# Antibody Fv designs against a bacterial plasmid stabilization system protein

Target, a bacterial plasmid stabilization system protein: MKVVFRPEAEQELLEAQNWYEACAVGLGFEFARAVDAAISKMQRMPLAFPRIEGEFRHILTRKFPYSIIYHASSTEIIVVSVFHHRRKPKVWLQHTKG

Starting Fv, with heavy (HC) and light (LC) chains each numbered sequentially: VH: QVQLVQSGAEVKKPGSSVKVSCKASGYTFAYYYISWVRQAPGQGLEWMGRILPPEDKTNYAQKFQGRVTITADKSTSTAYMELSSLRSEDTAVYYCARARLPFMSNRPLEYWGQGTTVTVSS VL: QSVLTQPPSASGTPGQRVTISCSGSSSNIDSSNVNWYQQLPGTAPKLLIYDDKQRPRGVPDRFSGSKSGTSASLAISGLQSEDEADYYCAAWDSSLNAWVFGGGIKLTVL

Structure prediction before any mutation:
Amino acid sequence: MKVVFRPEAEQELLEAQNWYEACAVGLGFEFARAVDAAISKMQRMPLAFPRIEGEFRHILTRKFPYSIIYHASSTEIIVVSVFHHRRKPKVWLQHTKG
Amino acid sequence: QVQLVQSGAEVKKPGSSVKVSCKASGYTFAYYYISWVRQAPGQGLEWMGRILPPEDKTNYAQKFQGRVTITADKSTSTAYMELSSLRSEDTAVYYCARARLPFMSNRPLEYWGQGTTVTVSS
Amino acid sequence: QSVLTQPPSASGTPGQRVTISCSGSSSNIDSSNVNWYQQLPGTAPKLLIYDDKQRPRGVPDRFSGSKSGTSASLAISGLQSEDEADYYCAAWDSSLNAWVFGGGIKLTVL
């Protein structure tokens, strides 16, 4: 099953990666690897992870305070947010309207 | 601003090798796949292979396996493509291109170098 | 032979809508995202559409992508003379473990 990112989720990924790289050389890469690993698990088992709002589900990244917020159809998985745990859910709900 | 600047045009004899460079700027070089894509005169695009620099992880299209070597130098933010045993059919424009997102293998090639013309003639 | 099949050419007049097709297989178009590249004469390819239908910043909304099964389409509405270019579809092929491209289609604006 293929994975599609909303533009807002792509931006969140890149912003978080850049922020971590500024904190320490190589940390942005470890963040990107953690996201990729979470997406790989989600692709293998798209319905295995908990719902958090309606049909939206989340998977936690390892070692980082981020979740991948997504929903799955019969043909594709849509990532709507790379979401920092200290932000309000309102932020990623807005990504679902475009 | 993401930029990929490639080395200049080359004229080579059959049987020799060529090494094309691709200097990256405006992003963290180490985190993105860099692909090499060529285009023979009047022909379409042909993917040759790629590298993920931190892991030196490469994969090559079957057609080029054994002739192409893709490397990266993280200290200079430069990727290299070397093609050996050149033939006249290798006359083409060679592009480097960076994936849109870090690490992920199936993401589009968003940023492209200007291309390097390699002419193979005797 | 390209792995993805495109017609060799297409044409249209200014203001028209044209549709450019791309055919693949279960190992590429049906199982992965389709990207479209525009190549103006003498220039590097430019990413026009990614992930089947998404537009990068700066690409006008008159360009649209769609996909069904093993086929993909690029539609250009309000055709303009500057749209005269070569257009390539692309996808990751899981069997080949490689990017694969269509043969390219030359769009002429009459």
């Amino acid at each position: 099953m293929k994975v599609v990112f909303r533009p807002e989720a792509e931006q969140e990924l890149l912003e978080a990666q850049n922020w971590y790289e500024a904190c320490a050389v190589g940390l942005g890469f470890e963040f990107a690897r953690a996201v990729d690993a979470a997406i790989s698990k989600m692709q293998r088992m798209p319905l295995a992870f908990p719902r958090i709002e309606g049909e939206f589900r989340h998977i936690l990244t390892r070692k980082f305070p981020y979740s991948i917020i997504y929903h799955a159809s019969s043909t594709e998985i849509i990532v709507v947010s790379v979401f920092h745990h200290r932000r309000k859910p309102k932020v990623w709900l807005q990504h679902t309207k475009g | 601003q993401v930029q990929l600047v490639q080395s200049g045009a080359e004229v080579k004899k059959p049987g020799s090798s060529v090494k094309v460079s691709c200097k990256a700027s405006g992003y963290t070089f180490a985190y993105y796949y860099i692909s090499w894509v060529r285009q023979a005169p009047g022909q379409g695009l042909e993917w040759m292979g790629r590298i993920l620099p931190p892991e030196d992880k490469t994969n090559y299209a079957q057609k080029f396996q054994g002739r192409v070597t893709i490397t990266a130098d993280k200290s200079t933010s430069t990727a290299y493509m070397e093609l050996s045993s050149l033939r006249s059919e290798d006359t083409a424009v060679y592009y480097c291109a960076r994936a849109r997102l870090p690490f992920m293998s199936n993401r589009p090639l968003e940023y492209w170098g200007q291309g390097t013309t390699v002419t193979v003639s005797s | 032979q390209s792995v993805l099949t495109q017609p060799p050419s297409a044409s249209g007049t200014p203001g028209q809508r044209v549709t450019i097709s791309c055919s693949g297989s279960s190992s590429n178009i049906d199982s992965s995202n389709v990207n479209w590249y525009q190549q103006l004469p003498g220039t590097a390819p430019k990413l026009l559409i990614y992930d089947d239908k998404q537009r990068p910043r700066g690409v006008p909304d008159r360009f649209s992508g769609s996909k069904s099964g093993t086929s993909a389409s690029l539609a250009i509405s309000g055709l303009q003379s500057e749209d005269e270019a070569d257009y390539y579809c692309a996808a990751w092929d899981s069997s080949l473990n490689a990017w694969v491209f269509g043969g390219g289609i030359k769009l002429t604006v009459l």

Every structure and binding outcome here was predicted by computation, and none was measured.

## 1. LC D51E

Relative to the starting sequence, LC D51E made the predicted interaction stronger. LC Asp51, in CDR-L2, had rested against target Val4, near the like charge of target Glu10. Glutamate kept both features and added a hydrogen bond to the backbone of target Phe5, probably because its extra methylene gave it the reach. This design became the parent sequence.

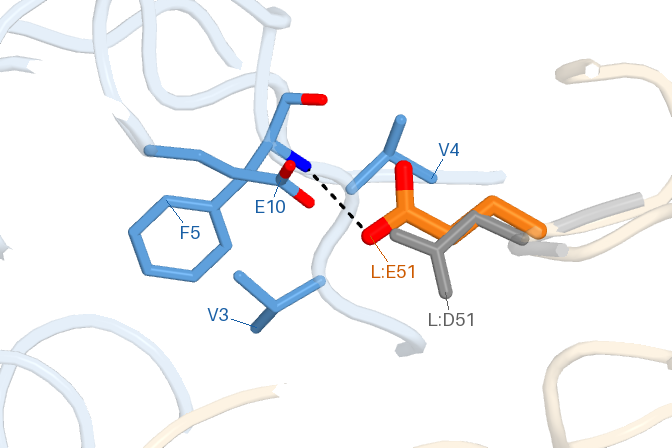
LC D51E beside target Val3, Val4, Phe5 and Glu10, with the old side chain gray, the new one orange and target residues blue. In every panel, a dashed line is a polar contact in that particular model; only those that persist from model to model count as bonds in the text.

## 2. LC N33T/E51D

LC N33T/E51D kept predicted affinity about unchanged, so the parent sequence stayed. In CDR-L1, threonine gave up the hydrogen bond from LC Asn33 to the target Val3 backbone, while LC Asp51 lost the one to target Phe5. The contacts did not explain why these losses cost so little.

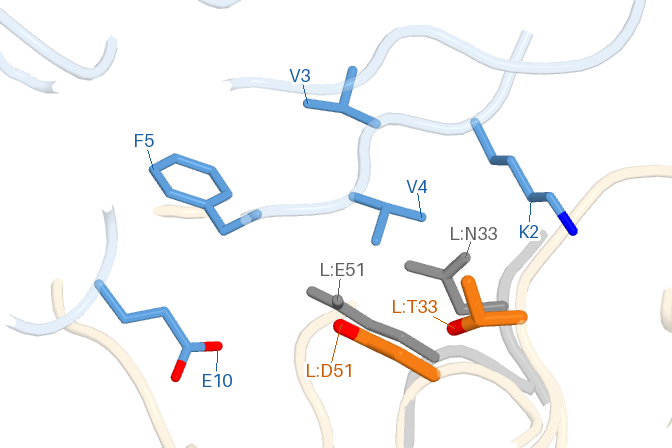
LC N33T/E51D with target Lys2, Val3, Val4, Phe5 and Glu10.

## 3. HC P54A/LC K53R

The computed verdict on HC P54A/LC K53R was strongly beneficial. LC Lys53 had made no lasting contact, whereas arginine formed a salt bridge with target Glu76, despite lying near target Lys2. In CDR-H2, alanine touched target Phe29 as proline had. HC Tyr31 also traded several contacts for a hydrogen bond to the target Gly26 backbone. The salt bridge plausibly helped, but neither replacement was tested alone. Both were carried forward.

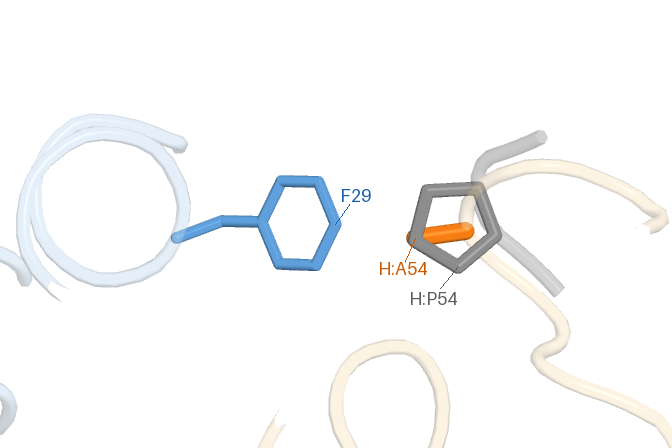
HC P54A beside target Phe29.

## 4. HC P102N/LC E51Y

With the parent sequence as the baseline, HC P102N/LC E51Y sharply lowered predicted affinity and was dropped. In CDR-H3, asparagine hydrogen-bonded to target Gln17 but lost proline's nonpolar contact with target Leu14. LC Tyr51 bonded to target Glu10 instead of the Phe5 backbone, and HC Arg107 lost its bond to the target Val3 backbone. The new side-chain bonds apparently could not repay these losses, though either replacement could have been responsible.

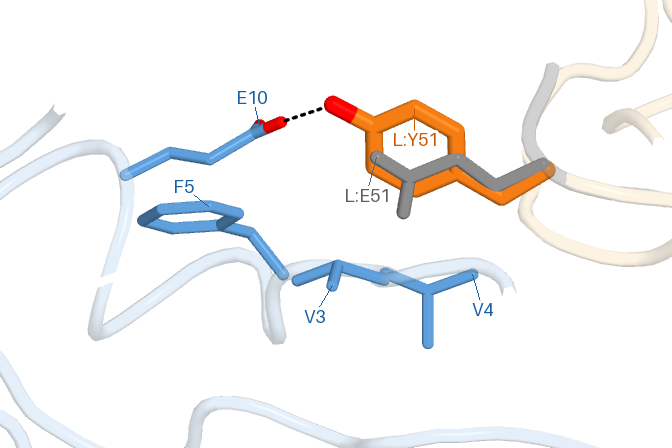
LC E51Y with target Val3, Val4, Phe5 and Glu10.

## 5. LC Y50N

In silico, LC Y50N greatly reduced affinity and was not kept. LC Tyr50, a framework residue, had hydrogen-bonded to target Glu10, which the shorter asparagine hardly reached. A new bond from LC Gln54 to the target Phe5 backbone accompanied several losses elsewhere. Tyrosine's length probably mattered here.

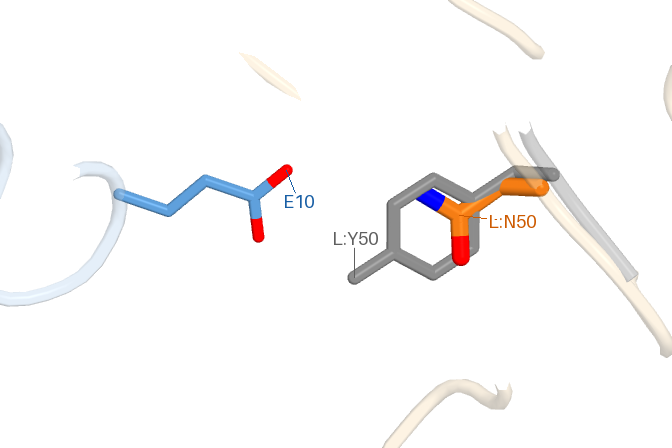
LC Y50N beside target Glu10.

## 6. HC Y31L/L101T

Relative to the parent sequence, HC Y31L/L101T made the modelled interaction much weaker. In CDR-H1, leucine still met target Phe29 but could not make tyrosine's hydrogen bonds to target Glu21 and the Gly26 backbone. In CDR-H3, the smaller, more polar threonine kept contact with target Glu10 but lost Leu13 and Leu14. Both losses may have contributed, and neither replacement was retained.

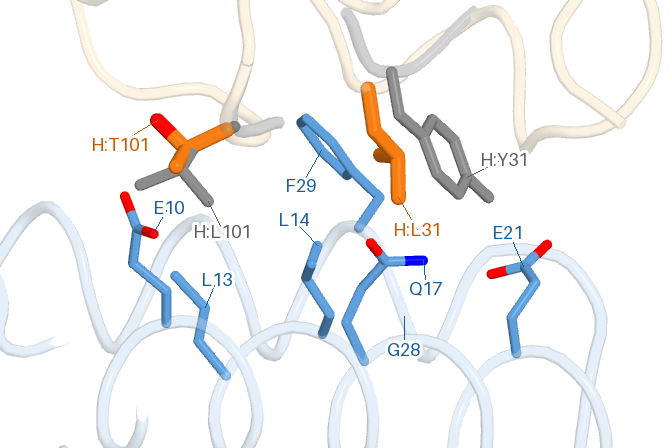
HC Y31L/L101T with target Glu10, Leu13, Leu14, Gln17, Glu21 and Phe29.

## 7. LC E51D

On its own, LC E51D lowered predicted affinity. Aspartate still lay against target Val4, but its hydrogen bond to the Phe5 backbone was missing, as was the one from HC Arg107 to target Val3. With charge unchanged, this reversal of design 1 again pointed to side-chain length. The parent sequence kept glutamate.

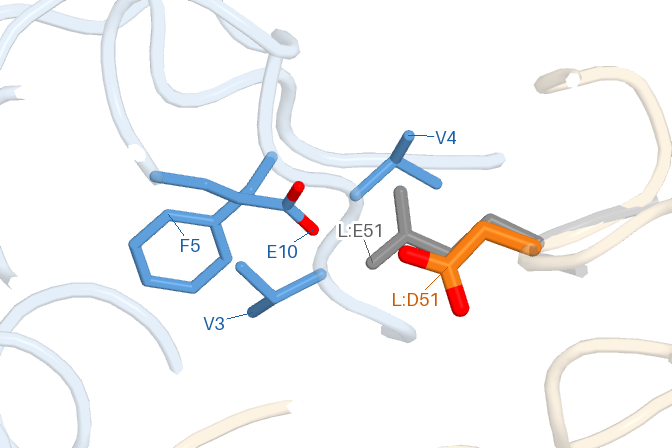
LC E51D with target Val3, Val4, Phe5 and Glu10.

## 8. HC A54G/LC E51D

The computed verdict on HC A54G/LC E51D was strongly detrimental, and it was discarded. The bond to the target Phe5 backbone vanished again, glycine only grazed target Phe29, and HC Leu101 left target Leu13 and Leu14. The drop exceeded that for LC E51D alone, suggesting that alanine's methyl group supplied useful packing or restrained the loop.

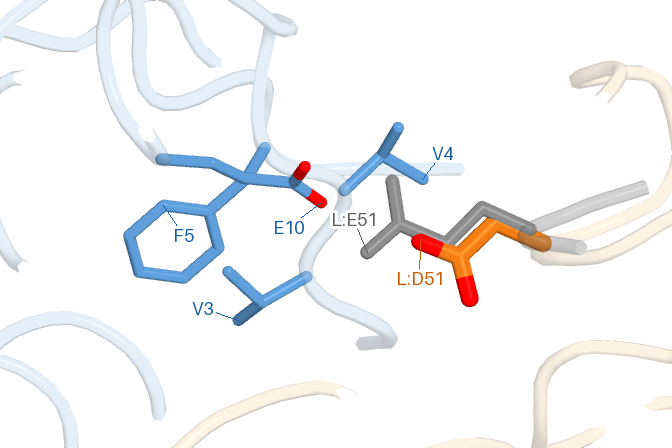
LC E51D near target Val3, Val4, Phe5 and Glu10.

## 9. HC L52V

Against the parent sequence, HC L52V lowered predicted affinity steeply and was set aside. HC Leu52, in CDR-H2, had only brushed target Phe29, and valine made no persistent contact. So small a change did not explain the result, although a β-branched side chain may have supported the neighbouring loops less well.

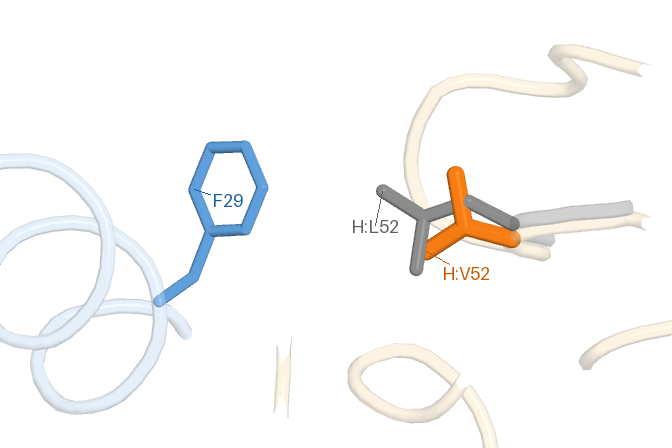
HC L52V near target Phe29.

## 10. LC S31Y

In silico, LC S31Y reduced affinity and was not adopted. Serine and tyrosine alike made only glancing contact with target Lys2 from CDR-L1. Nearby, LC Asn33 still touched that lysine but lost a hydrogen bond to it. The contacts offered no clear cause.

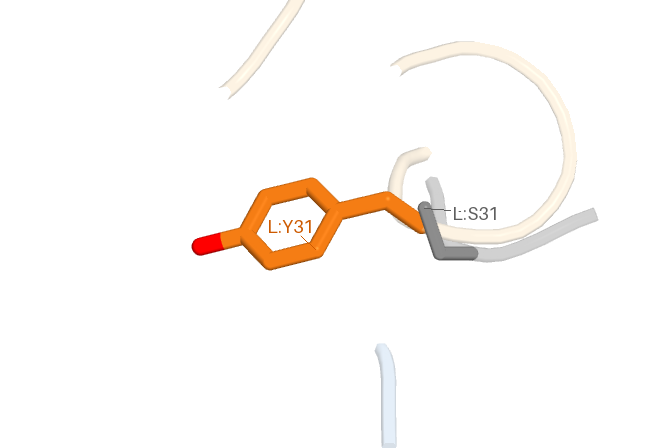
LC S31Y, with no target residue close enough to be drawn.

## 11. HC F103D

Relative to the parent sequence, HC F103D made the predicted interaction far weaker and was rejected. HC Phe103, in CDR-H3, had lain against target Phe29, Arg33 and Asp36. The aspartate design could not be placed reliably, so its contacts were unknown. A short acid would presumably sacrifice packing and repel target Asp36.

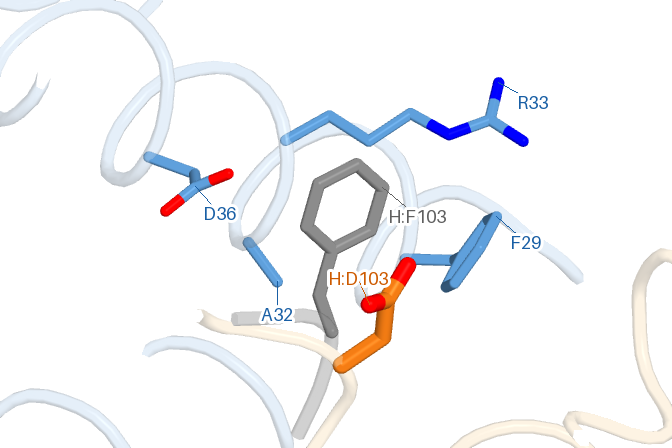
HC F103D with target Phe29, Ala32, Arg33 and Asp36.

## 12. HC F103M/LC D52A

HC F103M/LC D52A left predicted affinity about where it was, and the parent sequence stood. Flexible, nonpolar methionine covered phenylalanine's patch and also reached target Ala32. Alanine removed LC Asp52's salt bridge with target Lys2, but also its like-charge approach to target Glu76. The replacements may each have been neutral, or may have cancelled out.

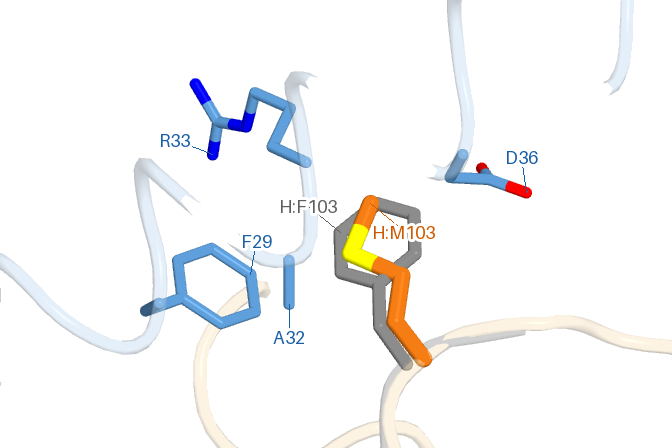
HC F103M with target Phe29, Ala32, Arg33 and Asp36.

## 13. LC E51L

LC E51L was predicted to be strongly detrimental, so glutamate stayed. No dependable binding geometry emerged. Leucine's side chain could not hydrogen-bond to the target Phe5 backbone, and losing that bond likely outweighed any relief of repulsion from target Glu10.

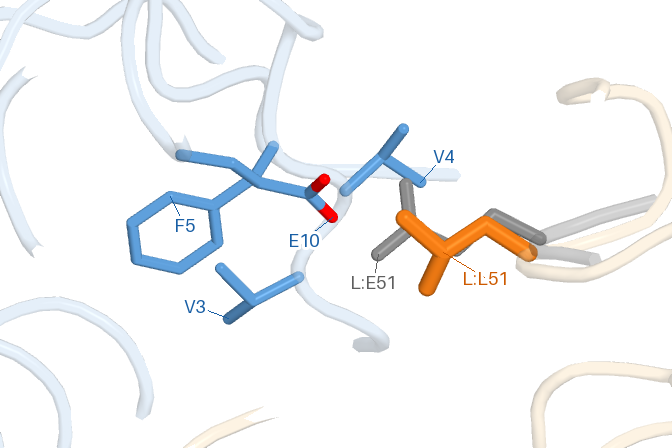
LC E51L with target Val3, Val4, Phe5 and Glu10.

## 14. HC F103K

With the parent sequence as the baseline, HC F103K raised predicted affinity and was carried forward. Lysine kept the contacts with target Phe29, Arg33 and Asp36, reached Ala32 and formed a salt bridge with Asp36. Its long hydrocarbon stem seemingly stood in for the ring while its amine matched the acid, a reading consistent with the methionine and aspartate designs. HC Pro102 also gained contact with target Leu13 and Ala32. LC Asn33 lost its bond to target Lys2 here too, so that loss alone was a poor explanation for earlier declines.

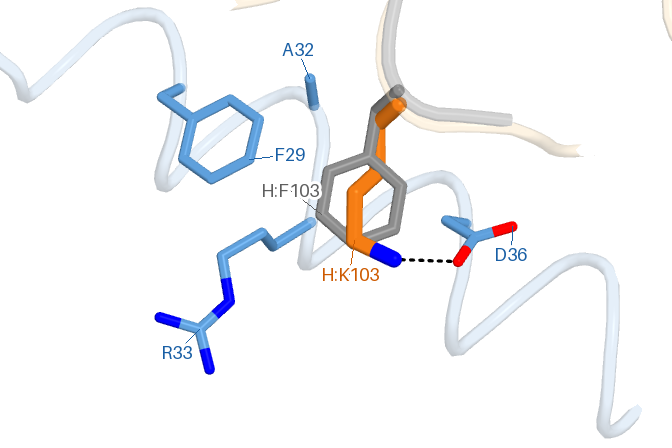
HC F103K with target Phe29, Ala32, Arg33 and Asp36.

## 15. HC Y31V

In silico, HC Y31V cut affinity far below that of the new parent sequence and was dropped. The complex could not be modelled with confidence. Valine lacked the ring and hydroxyl with which tyrosine had met target Phe29 and bonded to Glu21 and Gly26, a likely cause that echoed design 6.

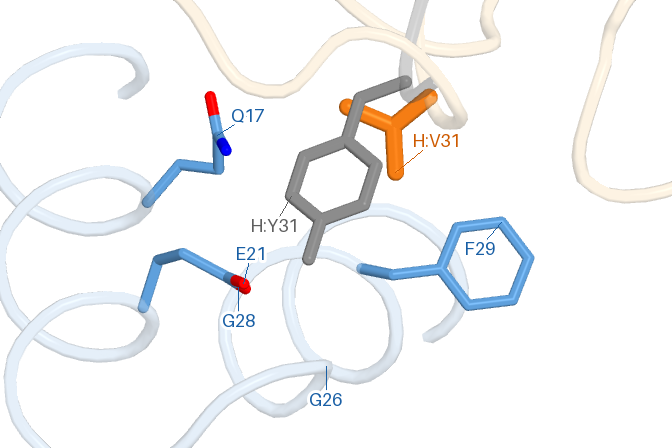
HC Y31V with target Gln17, Glu21, Gly26, Gly28 and Phe29.

## 16. HC A54I

Relative to the parent sequence, HC A54I made the modelled interaction much weaker and was not kept. Isoleucine touched target Phe29 as alanine had, while HC Leu101 lost contact with target Phe5. These changes hardly explained the size of the drop, though the added bulk may have disturbed the fit.

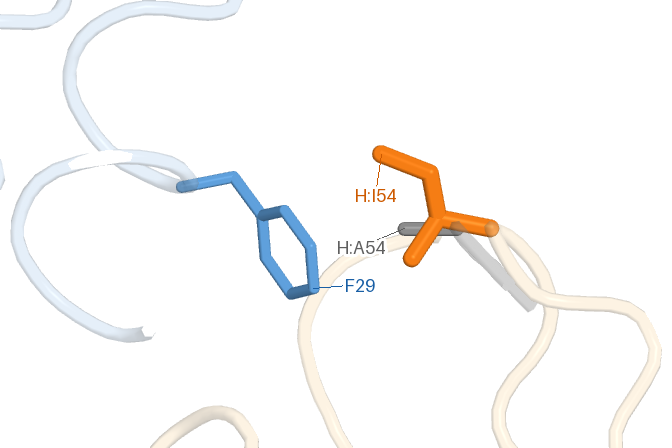
HC A54I beside target Phe29.

## The best design and what the predictions favored

Design 14 was the best overall: VH: QVQLVQSGAEVKKPGSSVKVSCKASGYTFAYYYISWVRQAPGQGLEWMGRILPAEDKTNYAQKFQGRVTITADKSTSTAYMELSSLRSEDTAVYYCARARLPKMSNRPLEYWGQGTTVTVSS VL: QSVLTQPPSASGTPGQRVTISCSGSSSNIDSSNVNWYQQLPGTAPKLLIYEDRQRPRGVPDRFSGSKSGTSASLAISGLQSEDEADYYCAAWDSSLNAWVFGGGIKLTVL

It carried HC P54A/F103K and LC D51E/K53R. Its interface was modelled with confidence, and its predicted binding was far better than that of the starting Fv.

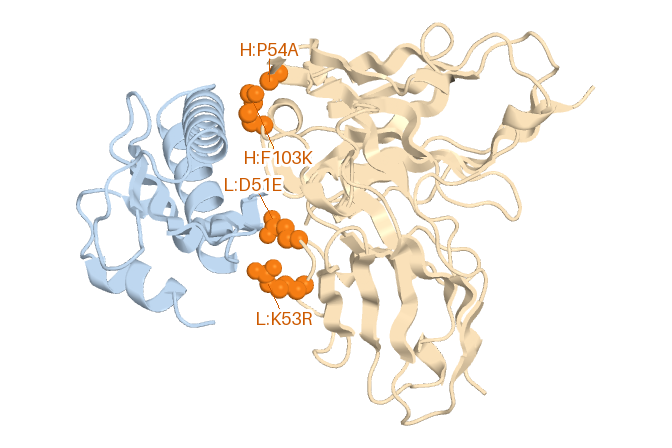
The final complex, with the target pale blue, the binder pale orange and the side chains of HC P54A/F103K and LC D51E/K53R as orange spheres.

Along the target's strands, the predictions favored long polar side chains: LC Glu51 to reach the target Phe5 backbone and, on evidence from a paired replacement, LC Arg53 to meet target Glu76. Target Glu10 was engaged by a hydrogen bond from LC Tyr50 and a salt bridge from HC Arg100, which was never varied.

On the helices, they favored HC Tyr31 for combined packing and hydrogen bonding, a small alanine at HC 54 and leucine at HC 52. HC 103 suited a side chain large enough to pack, best of all lysine opposite target Asp36. Nonpolar HC Leu101 and Pro102 also appeared worth keeping, though each was replaced only alongside another position.

The predictions disfavored shortening LC 50 or 51, leucine at LC 51, aliphatic residues at HC 31, aspartate at HC 103, and added bulk at HC 54 or LC 31.